User: The target is a DNA-binding ferritin-like protein from Herelleviridae: MKSYSNEYINMLQVTQANLQQAHETAWAIHWLMRGSRFLTDHPLIDGMLEELFEETDWIAERIIQVGGMPLTSLNQVIQKTTMNDVPSVYNDDTNDSVKQLVDIFEVLDDTYNNLHSGASDAGDVVTTSQVEQYLGYVEKTIWMLNAELNKPAAGGSNG

The starting minibinder has 86 residues: SEEEFKKELFRKIAEKIKEFFKGKKPIRKTAEKLAEEILKEASPEELKILGTYPKSYLIFAINLYAFQAKKNGGKLPAEYFLELFQ

Here is the predicted structure of the unmutated complex.
Amino acid sequence: MKSYSNEYINMLQVTQANLQQAHETAWAIHWLMRGSRFLTDHPLIDGMLEELFEETDWIAERIIQVGGMPLTSLNQVIQKTTMNDVPSVYNDDTNDSVKQLVDIFEVLDDTYNNLHSGASDAGDVVTTSQVEQYLGYVEKTIWMLNAELNKPAAGGSNG
Amino acid sequence: SEEEFKKELFRKIAEKIKEFFKGKKPIRKTAEKLAEEILKEASPEELKILGTYPKSYLIFAINLYAFQAKKNGGKLPAEYFLELFQ
């Protein structure tokens, strides 16, 4: 039977926290969005919300499977996330709303790359495999959002 | 004691994180730079402790603490960081 360290469980928990924060922040962007591309960008976020919901559930259940306790309260999420929310003001430029979405998914990309390294080090091949699928979604999403902003894909960043 | 040395090491690192991230975004790339600096400057005794953790975990912990400390106006206790290494 495999034994997973508290350090590895911490990484899974932060991933859960960032997914939950991403869902709430994307939802806020969805509500606050105004501007020229509203009719196309506003409904596009629905699919992102569904994907984030599914990824959150998978990660939380994986924490249980590896012998940890998932985050079960908003306070726990707040205390473990590395993702910002957005200001509680209407955003009159759909470009700015799309930039906020890019920021969310760039944090998730970093989150999943870190978890991938931790899962690989821990020998958690199930999580490694699933995170590769989620990275595919996240990086495709970043590419599409940047293309709408007329910017290069995330792989062309300054980093 | 060895336990006291470990706690003092991570308290020192927690203070270094808060100072290093003044005026900087608490992102992984910046946390990586600090992790590399810490490992480069560490004494042999410190490396004995730090080497029990993957470098990726040190970067993760630095980024997490830096973000949370900034969110809390720099008032996050070093104990938050120490608990990541228990």
């Amino acid at each position: 039977m495999k034994s997973y360290s508290n350090e590895y469980i911490n990484m899974l928990q932060v991933t859960q926290a960032n997914l939950q924060q991403a869902h709430e922040t994307a939802w806020a962007i969805h509500w606050l969005m105004r501007g020229s591309r509203f009719l196309t960008d506003h409904p596009l976020i629905d699919g992102m919300l569904e994907e984030l919901f599914e990824e959150t559930d998978w990660i939380a259940e994986r924490i249980i499977q590896v012998g940890g306790m998932p985050l079960t309260s908003l306070n726990q999420v707040i205390q473990k996330t590395t993702m910002n929310d957005v200001p509680s003001v209407y955003n009159d430029d759909t470009n700015d709303s799309v930039k906020q979405l890019v920021d969310i998914f760039e944090v998730l990309d970093d989150t999943y790359n870190n978890l991938h390294s931790g899962a690989s080090d821990a020998g958690d091949v199930v999580t490694t495999s699933q995170v590769e699928q989620y990275l595919g979604y996240v990086e495709k999403t970043i590419w599409m959002l940047n293309a709408e902003l007329n910017k290069p894909a995330a792989g062309g960043s300054n980093g | 004691s060895e336990e006291e040395f470990k706690k003092e090491l991570f308290r020192k690192i927690a203070e270094k994180i808060k100072e290093f991230f003044k005026g900087k975004k608490p992102i992984r790339k910046t946390a990586e730079k600090l992790a590399e600096e810490i490992l480069k400057e560490a004494s042999p005794e410190e490396l004995k402790i730090l080497g029990t953790y993957p470098k990726s975990y040190l970067i993760f912990a630095i980024n997490l603490y830096a973000f949370q400390a900034k969110k809390n106006g720099g008032k996050l206790p070093a104990e938050y960081f120490l608990e990541l290494f228990q």

Where does it sit?

Expert: Mostly it rests its helix 4 on the target. Binder Y57 and F60, with loop residue Y53, cover target E7, N10, M11, V14 and N114. Binder L64, F67, Q68, K71 and Y80 meet the target stretch from I78 to N84. All structures and outcomes here are computed, with no experimental measurement behind them. Each round edits the best design so far, called the template.

User: Round 1 is Y53H+Y57N+L64W+F85H. Y53 touches target E7, which F85 grazes; Y57 meets E7, N10 and M11; L64 meets V14, K80 and T82. Does the variant still hold on as well?

Expert: No, it is predicted to hold on far less well. No reliable pose emerges. Shortening Y57 or crowding position 64 may hurt, but the edits cannot be separated.

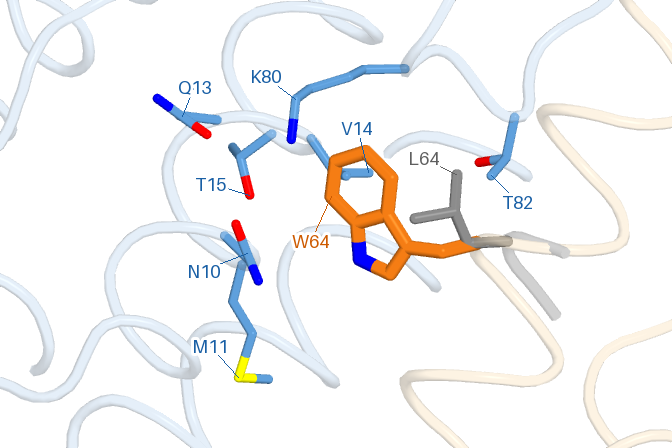
L64W, overlaid on the earlier pose near target V14, K80 and T82, with the old side chain gray, the new orange and target residues blue. Here and below, any dashes link polar atoms that lie close in one sampled model; only those that persist from model to model count as bonds in the text.

User: Binder R28, in helix 2, grazes target D110 and N114, while F67 lies against target T81 through N84. How would binding shift with R28Y+F67L?

Expert: It is predicted to weaken. Y28 hydrogen-bonds to target D110 and S117, but L67 keeps only T82, and binder L64 loses target V14 and K80. That loosened packing may outweigh the gains.

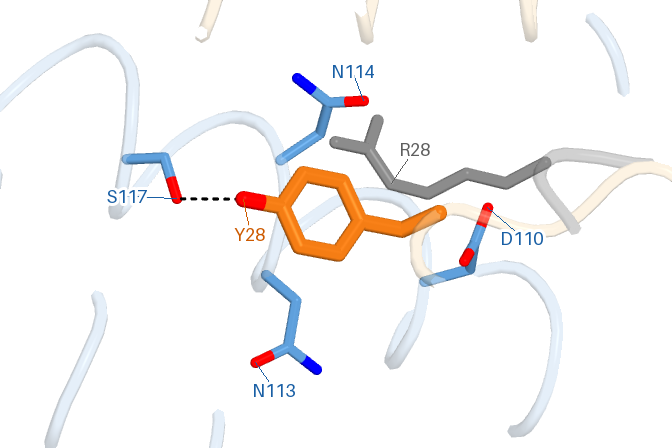
R28Y beside target D110, N114 and S117.

User: Binder N63, in helix 4, brushes target T82. After R28K+N63F, is binding more or less avid?

Expert: Far less avid, the predictions suggest. K28 stays marginal, while F63 settles on target T82 and binder L64 loses it. The ring may displace its neighbor.

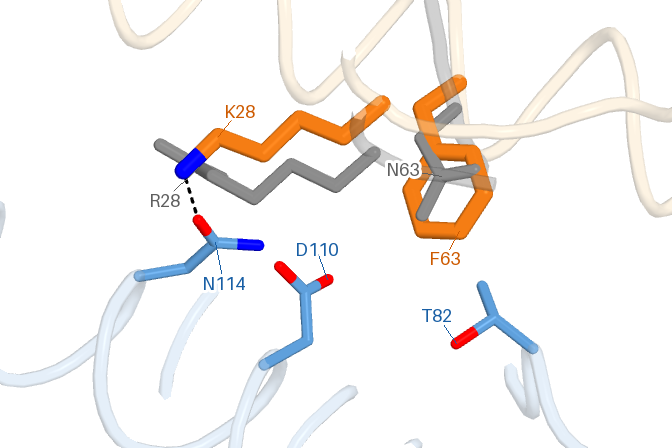
R28K+N63F with target T82, D110 and N114.

User: Binder K29 has no steady contact; Q68 touches target Q79 and hydrogen-bonds to the I78 and T81 backbone. Is weaker binding predicted for K29Y+Q68I?

Expert: Yes, much weaker binding is predicted. Isoleucine cannot make those side-chain hydrogen bonds, but without a dependable pose, either edit could be responsible.

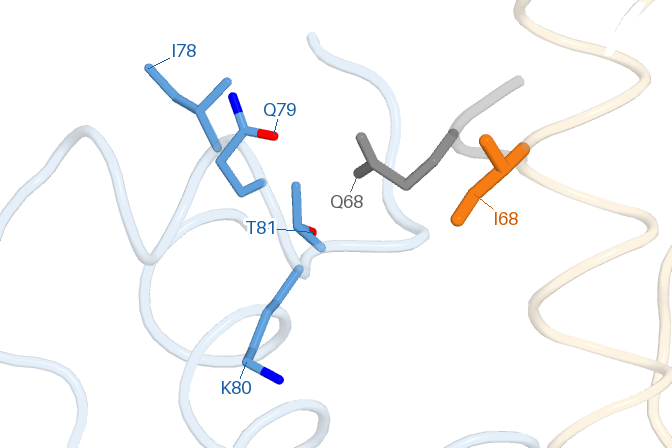
Q68I beside target I78 through T81.

User: Binder R11, in helix 1, lacks steady contact, and L64 sits against target V14, K80 and T82. Which direction does binding move with R11I+L64Y?

Expert: Upward in the predictions, making this the template. I11 stays out of contact. Y64 keeps the leucine's partners and hydrogen-bonds to the target Q79 backbone, so tyrosine plausibly suits a nonpolar patch with a polar edge. Binder R28 also engages target D110 and N113.

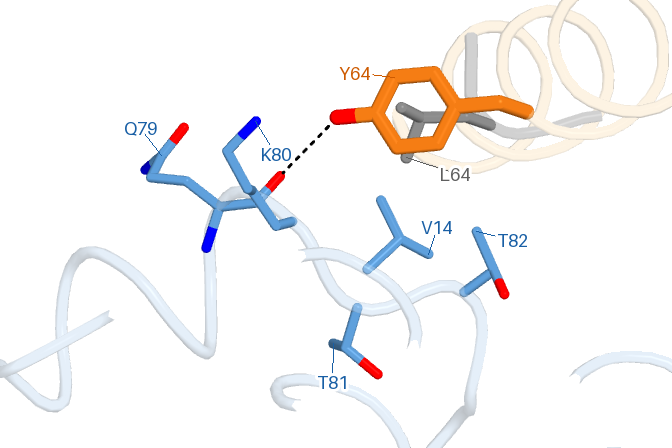
L64Y among target V14, Q79, K80 and T82.

User: Binder loop residue I27 grazes target D110. R28 now bonds to D110 through its backbone and touches D110, N113 and N114. Is I27T+R28K expected to enhance or reduce affinity?

Expert: It is expected to do neither, so the template stays. K28 keeps the backbone bond and target N113 and N114, suggesting lysine can stand in for arginine.

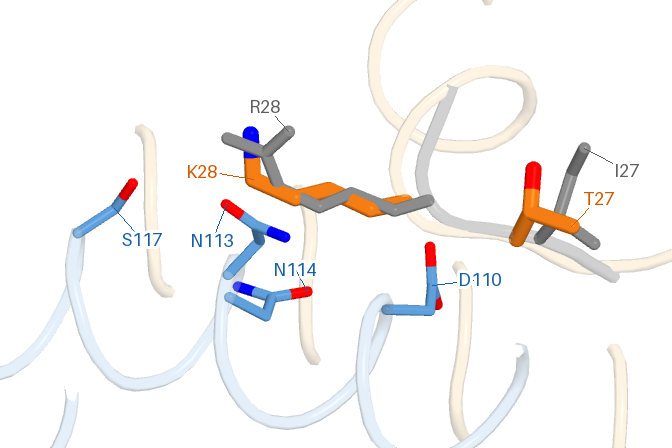
I27T+R28K near target D110, N113 and N114.

User: Binder Q68 now bonds to the target T81 backbone. Does R28K+Q68L hold on as well as the template?

Expert: Yes, just as well by prediction, and it is not adopted. L68 rests on target T82, and K28 adds a hydrogen bond to S117. New contacts may offset the lost glutamine bond.

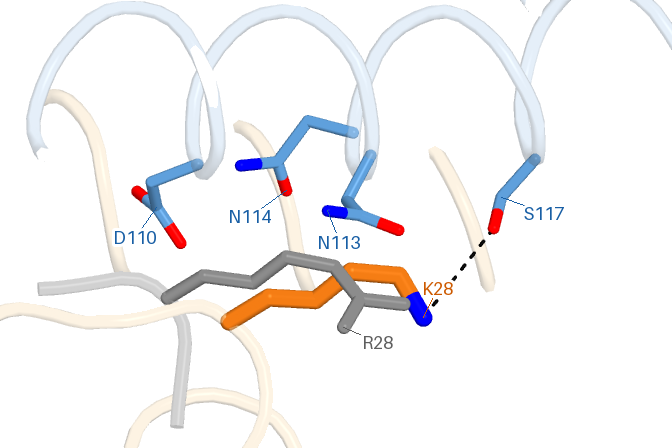
R28K beside target D110, N113, N114 and S117.

User: Binder I17, in helix 1, has no lasting target contact. How would binding shift with I17T+R28K?

Expert: The modelled binding weakens. K28 keeps its main partners, so contacts do not explain this. Threonine at 17 might disturb the binder's own packing.

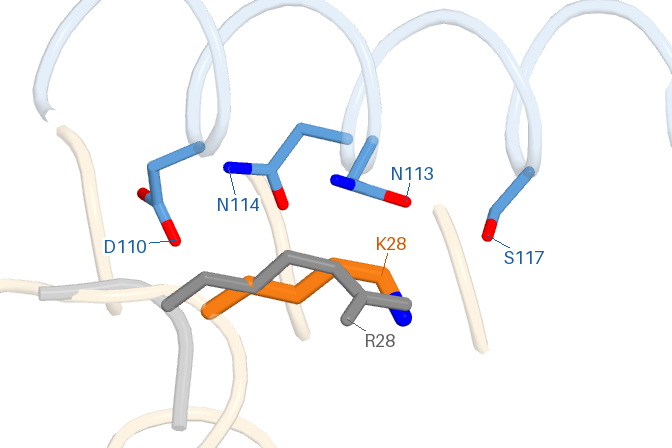
R28K facing target D110, N113 and N114.

User: Binder Y57 lies on target E7 and M11, and K71 bonds to the target I78 backbone. After Y57F+K71R, is binding more or less avid?

Expert: Less avid, as computed. F57 keeps both partners and R71 bonds to the I78 and T81 backbone, leaving the decline unexplained.

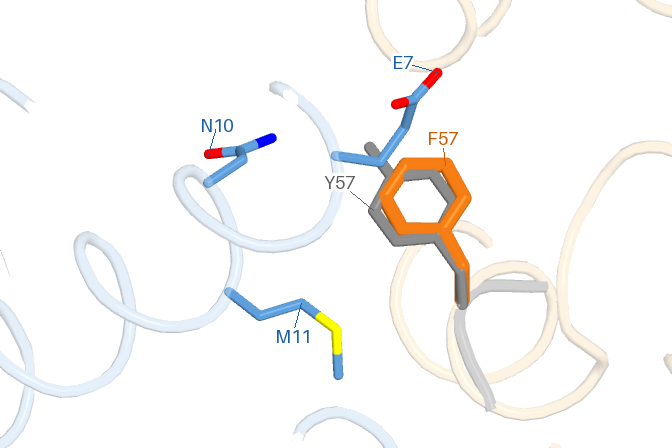
Y57F beside target E7, N10 and M11.

User: I27K+R28Y changes the binder pair beside target D110. Is it expected to bind less well than the template?

Expert: No, comparable binding is expected, and the template stays. K27 only grazes D110; Y28 keeps the backbone bond and reaches target S117. A bond made by the main chain probably tolerates varied side chains.

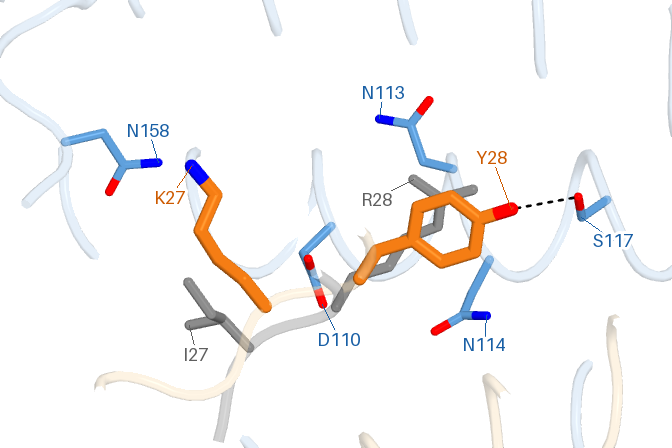
I27K+R28Y near target D110, N114 and S117.

User: Binder F67 now covers target T82, M83 and N84. Which direction does binding move with R28K+F67A?

Expert: Predicted binding moves upward, and both edits join the template. A67 touches only T82, while binder K25 gains a salt bridge to target E106 and binder N63 a hydrogen bond to target D110. Removing the ring may let the binder settle differently, although both bonds also appear with R28K+Q68L, without improvement.

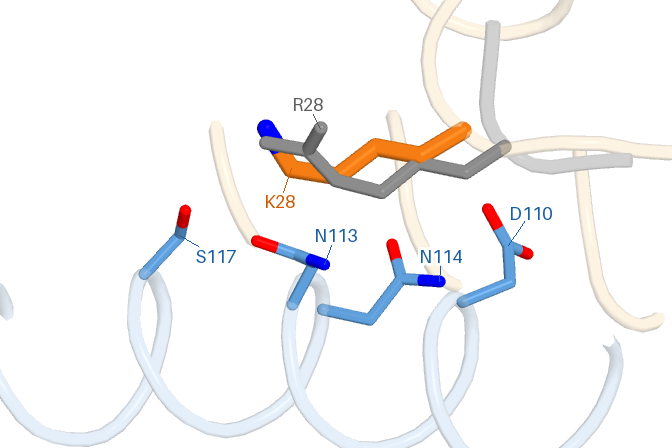
R28K against target D110, N113 and N114.

User: Binder K28 meets target D110, N113 and N114, and F60 lies on target M11 and V14. Is K28Q+F60Y expected to enhance or reduce affinity?

Expert: It is expected to reduce it sharply. Q28 keeps those partners, but Y60 leaves V14 and hydrogen-bonds to target N10. Binder Y57 loses its bond to N10, and Y53 loses target E7. The added hydroxyl may disrupt this aromatic cluster.

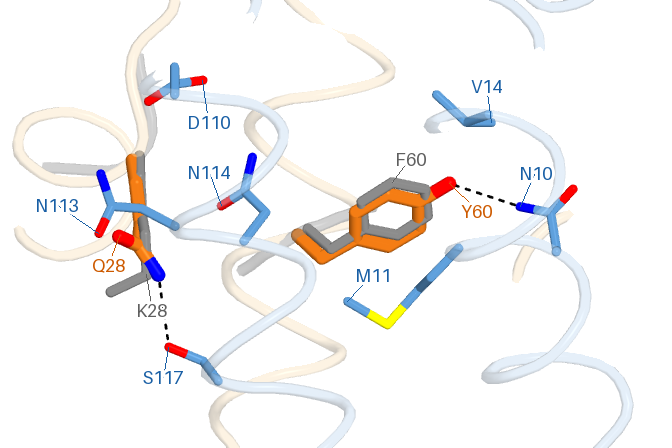
K28Q+F60Y with target N10, M11, V14 and D110.

User: Binder E8, in helix 1, and terminal Q86 lack steady contacts. Does E8A+Q86N hold on as well?

Expert: Yes, it is predicted to hold just as well, and is not carried forward. A8 remains out of contact and N86 merely brushes target E7, so both seem peripheral.

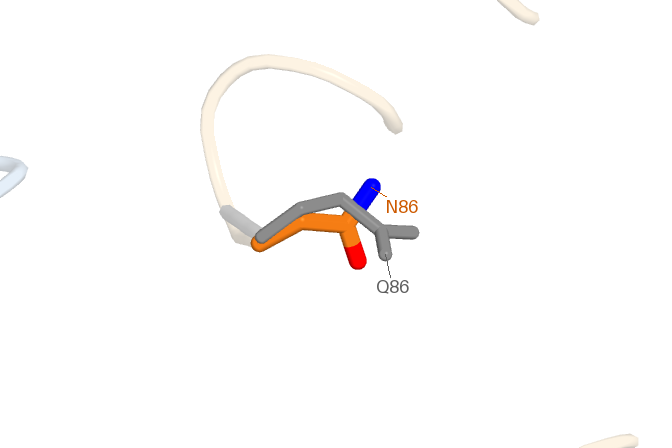
Q86N, with no target residue close enough to draw.

User: Binder L84, in helix 5, grazes target E7 and N10, while F60 still covers M11 and V14. How would binding shift with F60I+L84H?

Expert: It is predicted to weaken greatly. I60 trades target V14 for N114, and H84 bonds to target N10 as binder Y57 loses that bond. The same losses accompany K28Q+F60Y, suggesting they matter, though neither round isolates position 60.

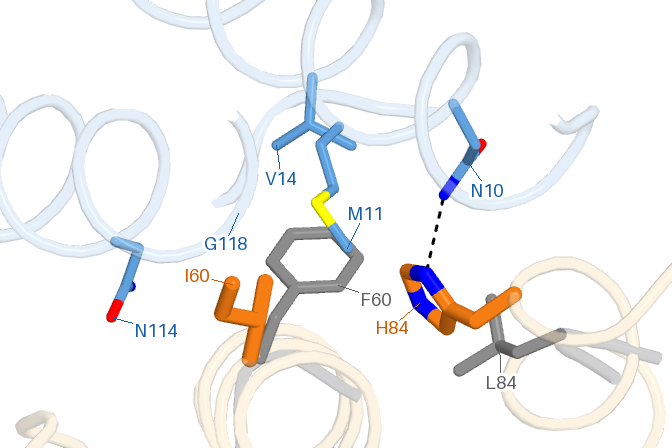
F60I+L84H near target N10, M11, V14 and N114.

User: Binder I27 now rests on target D110, and Q68 bonds to the target backbone from Q79 to T81. Binder E36 and T52, in helices 2 and 3, lack steady contacts. After I27T+E36D+T52Q+Q68L, is binding more or less avid?

Expert: More avid by prediction, so this becomes the template. L68 lies against target T82, T27 only grazes D110, and D36 and Q52 stay uninvolved. Binder N63 adds a hydrogen bond to target N114, which may help. No single edit earns the credit, especially as I27T and Q68L each appear in neutral rounds.

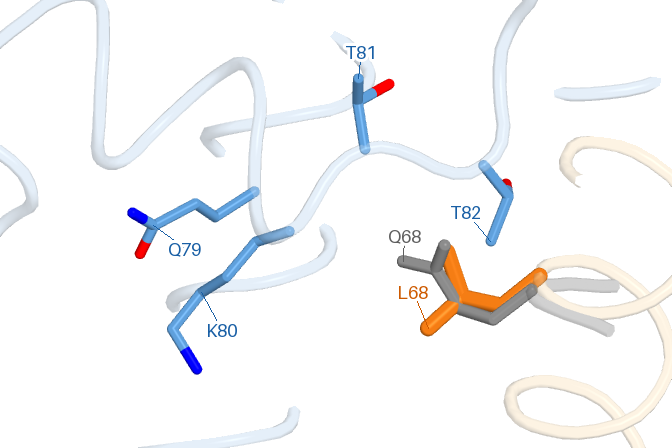
Q68L beside target Q79 through T82.

User: Which design comes out best?

Expert: That one, carrying R11I+I27T+R28K+E36D+T52Q+L64Y+F67A+Q68L. Its interface is confidently modelled, and its predicted binding is far better than at the start.

Its sequence is: SEEEFKKELFIKIAEKIKEFFKGKKPTKKTAEKLADEILKEASPEELKILGQYPKSYLIFAINYYAALAKKNGGKLPAEYFLELFQ

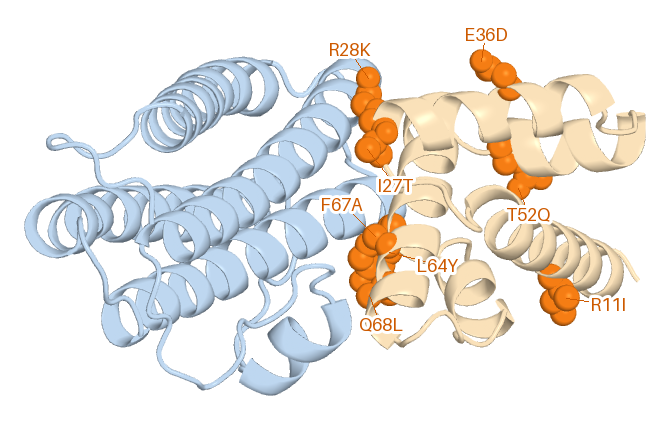
The final complex, with the target pale blue, the binder pale orange and side chains changed from the start as orange spheres.

User: What does this target want from a binder?

Expert: The predictions favor aromatics over target E7, N10, M11 and V14: tyrosines at binder 53 and 57, and phenylalanine at 60. Around target K80 and T82, they favor tyrosine at 64 for packing plus a bond to the target backbone, alongside small A67, nonpolar L68 and hydrogen-bonding K71.

On the polar side, they favor binder K25 opposite target E106, and N63 bonding to target D110 and N114. Position 28 bonds through its backbone and appears to accept arginine, lysine or tyrosine.

They disfavor variants that replace F60 or Y57, or put phenylalanine at 63 or threonine at 17, though each warning rests on combined edits.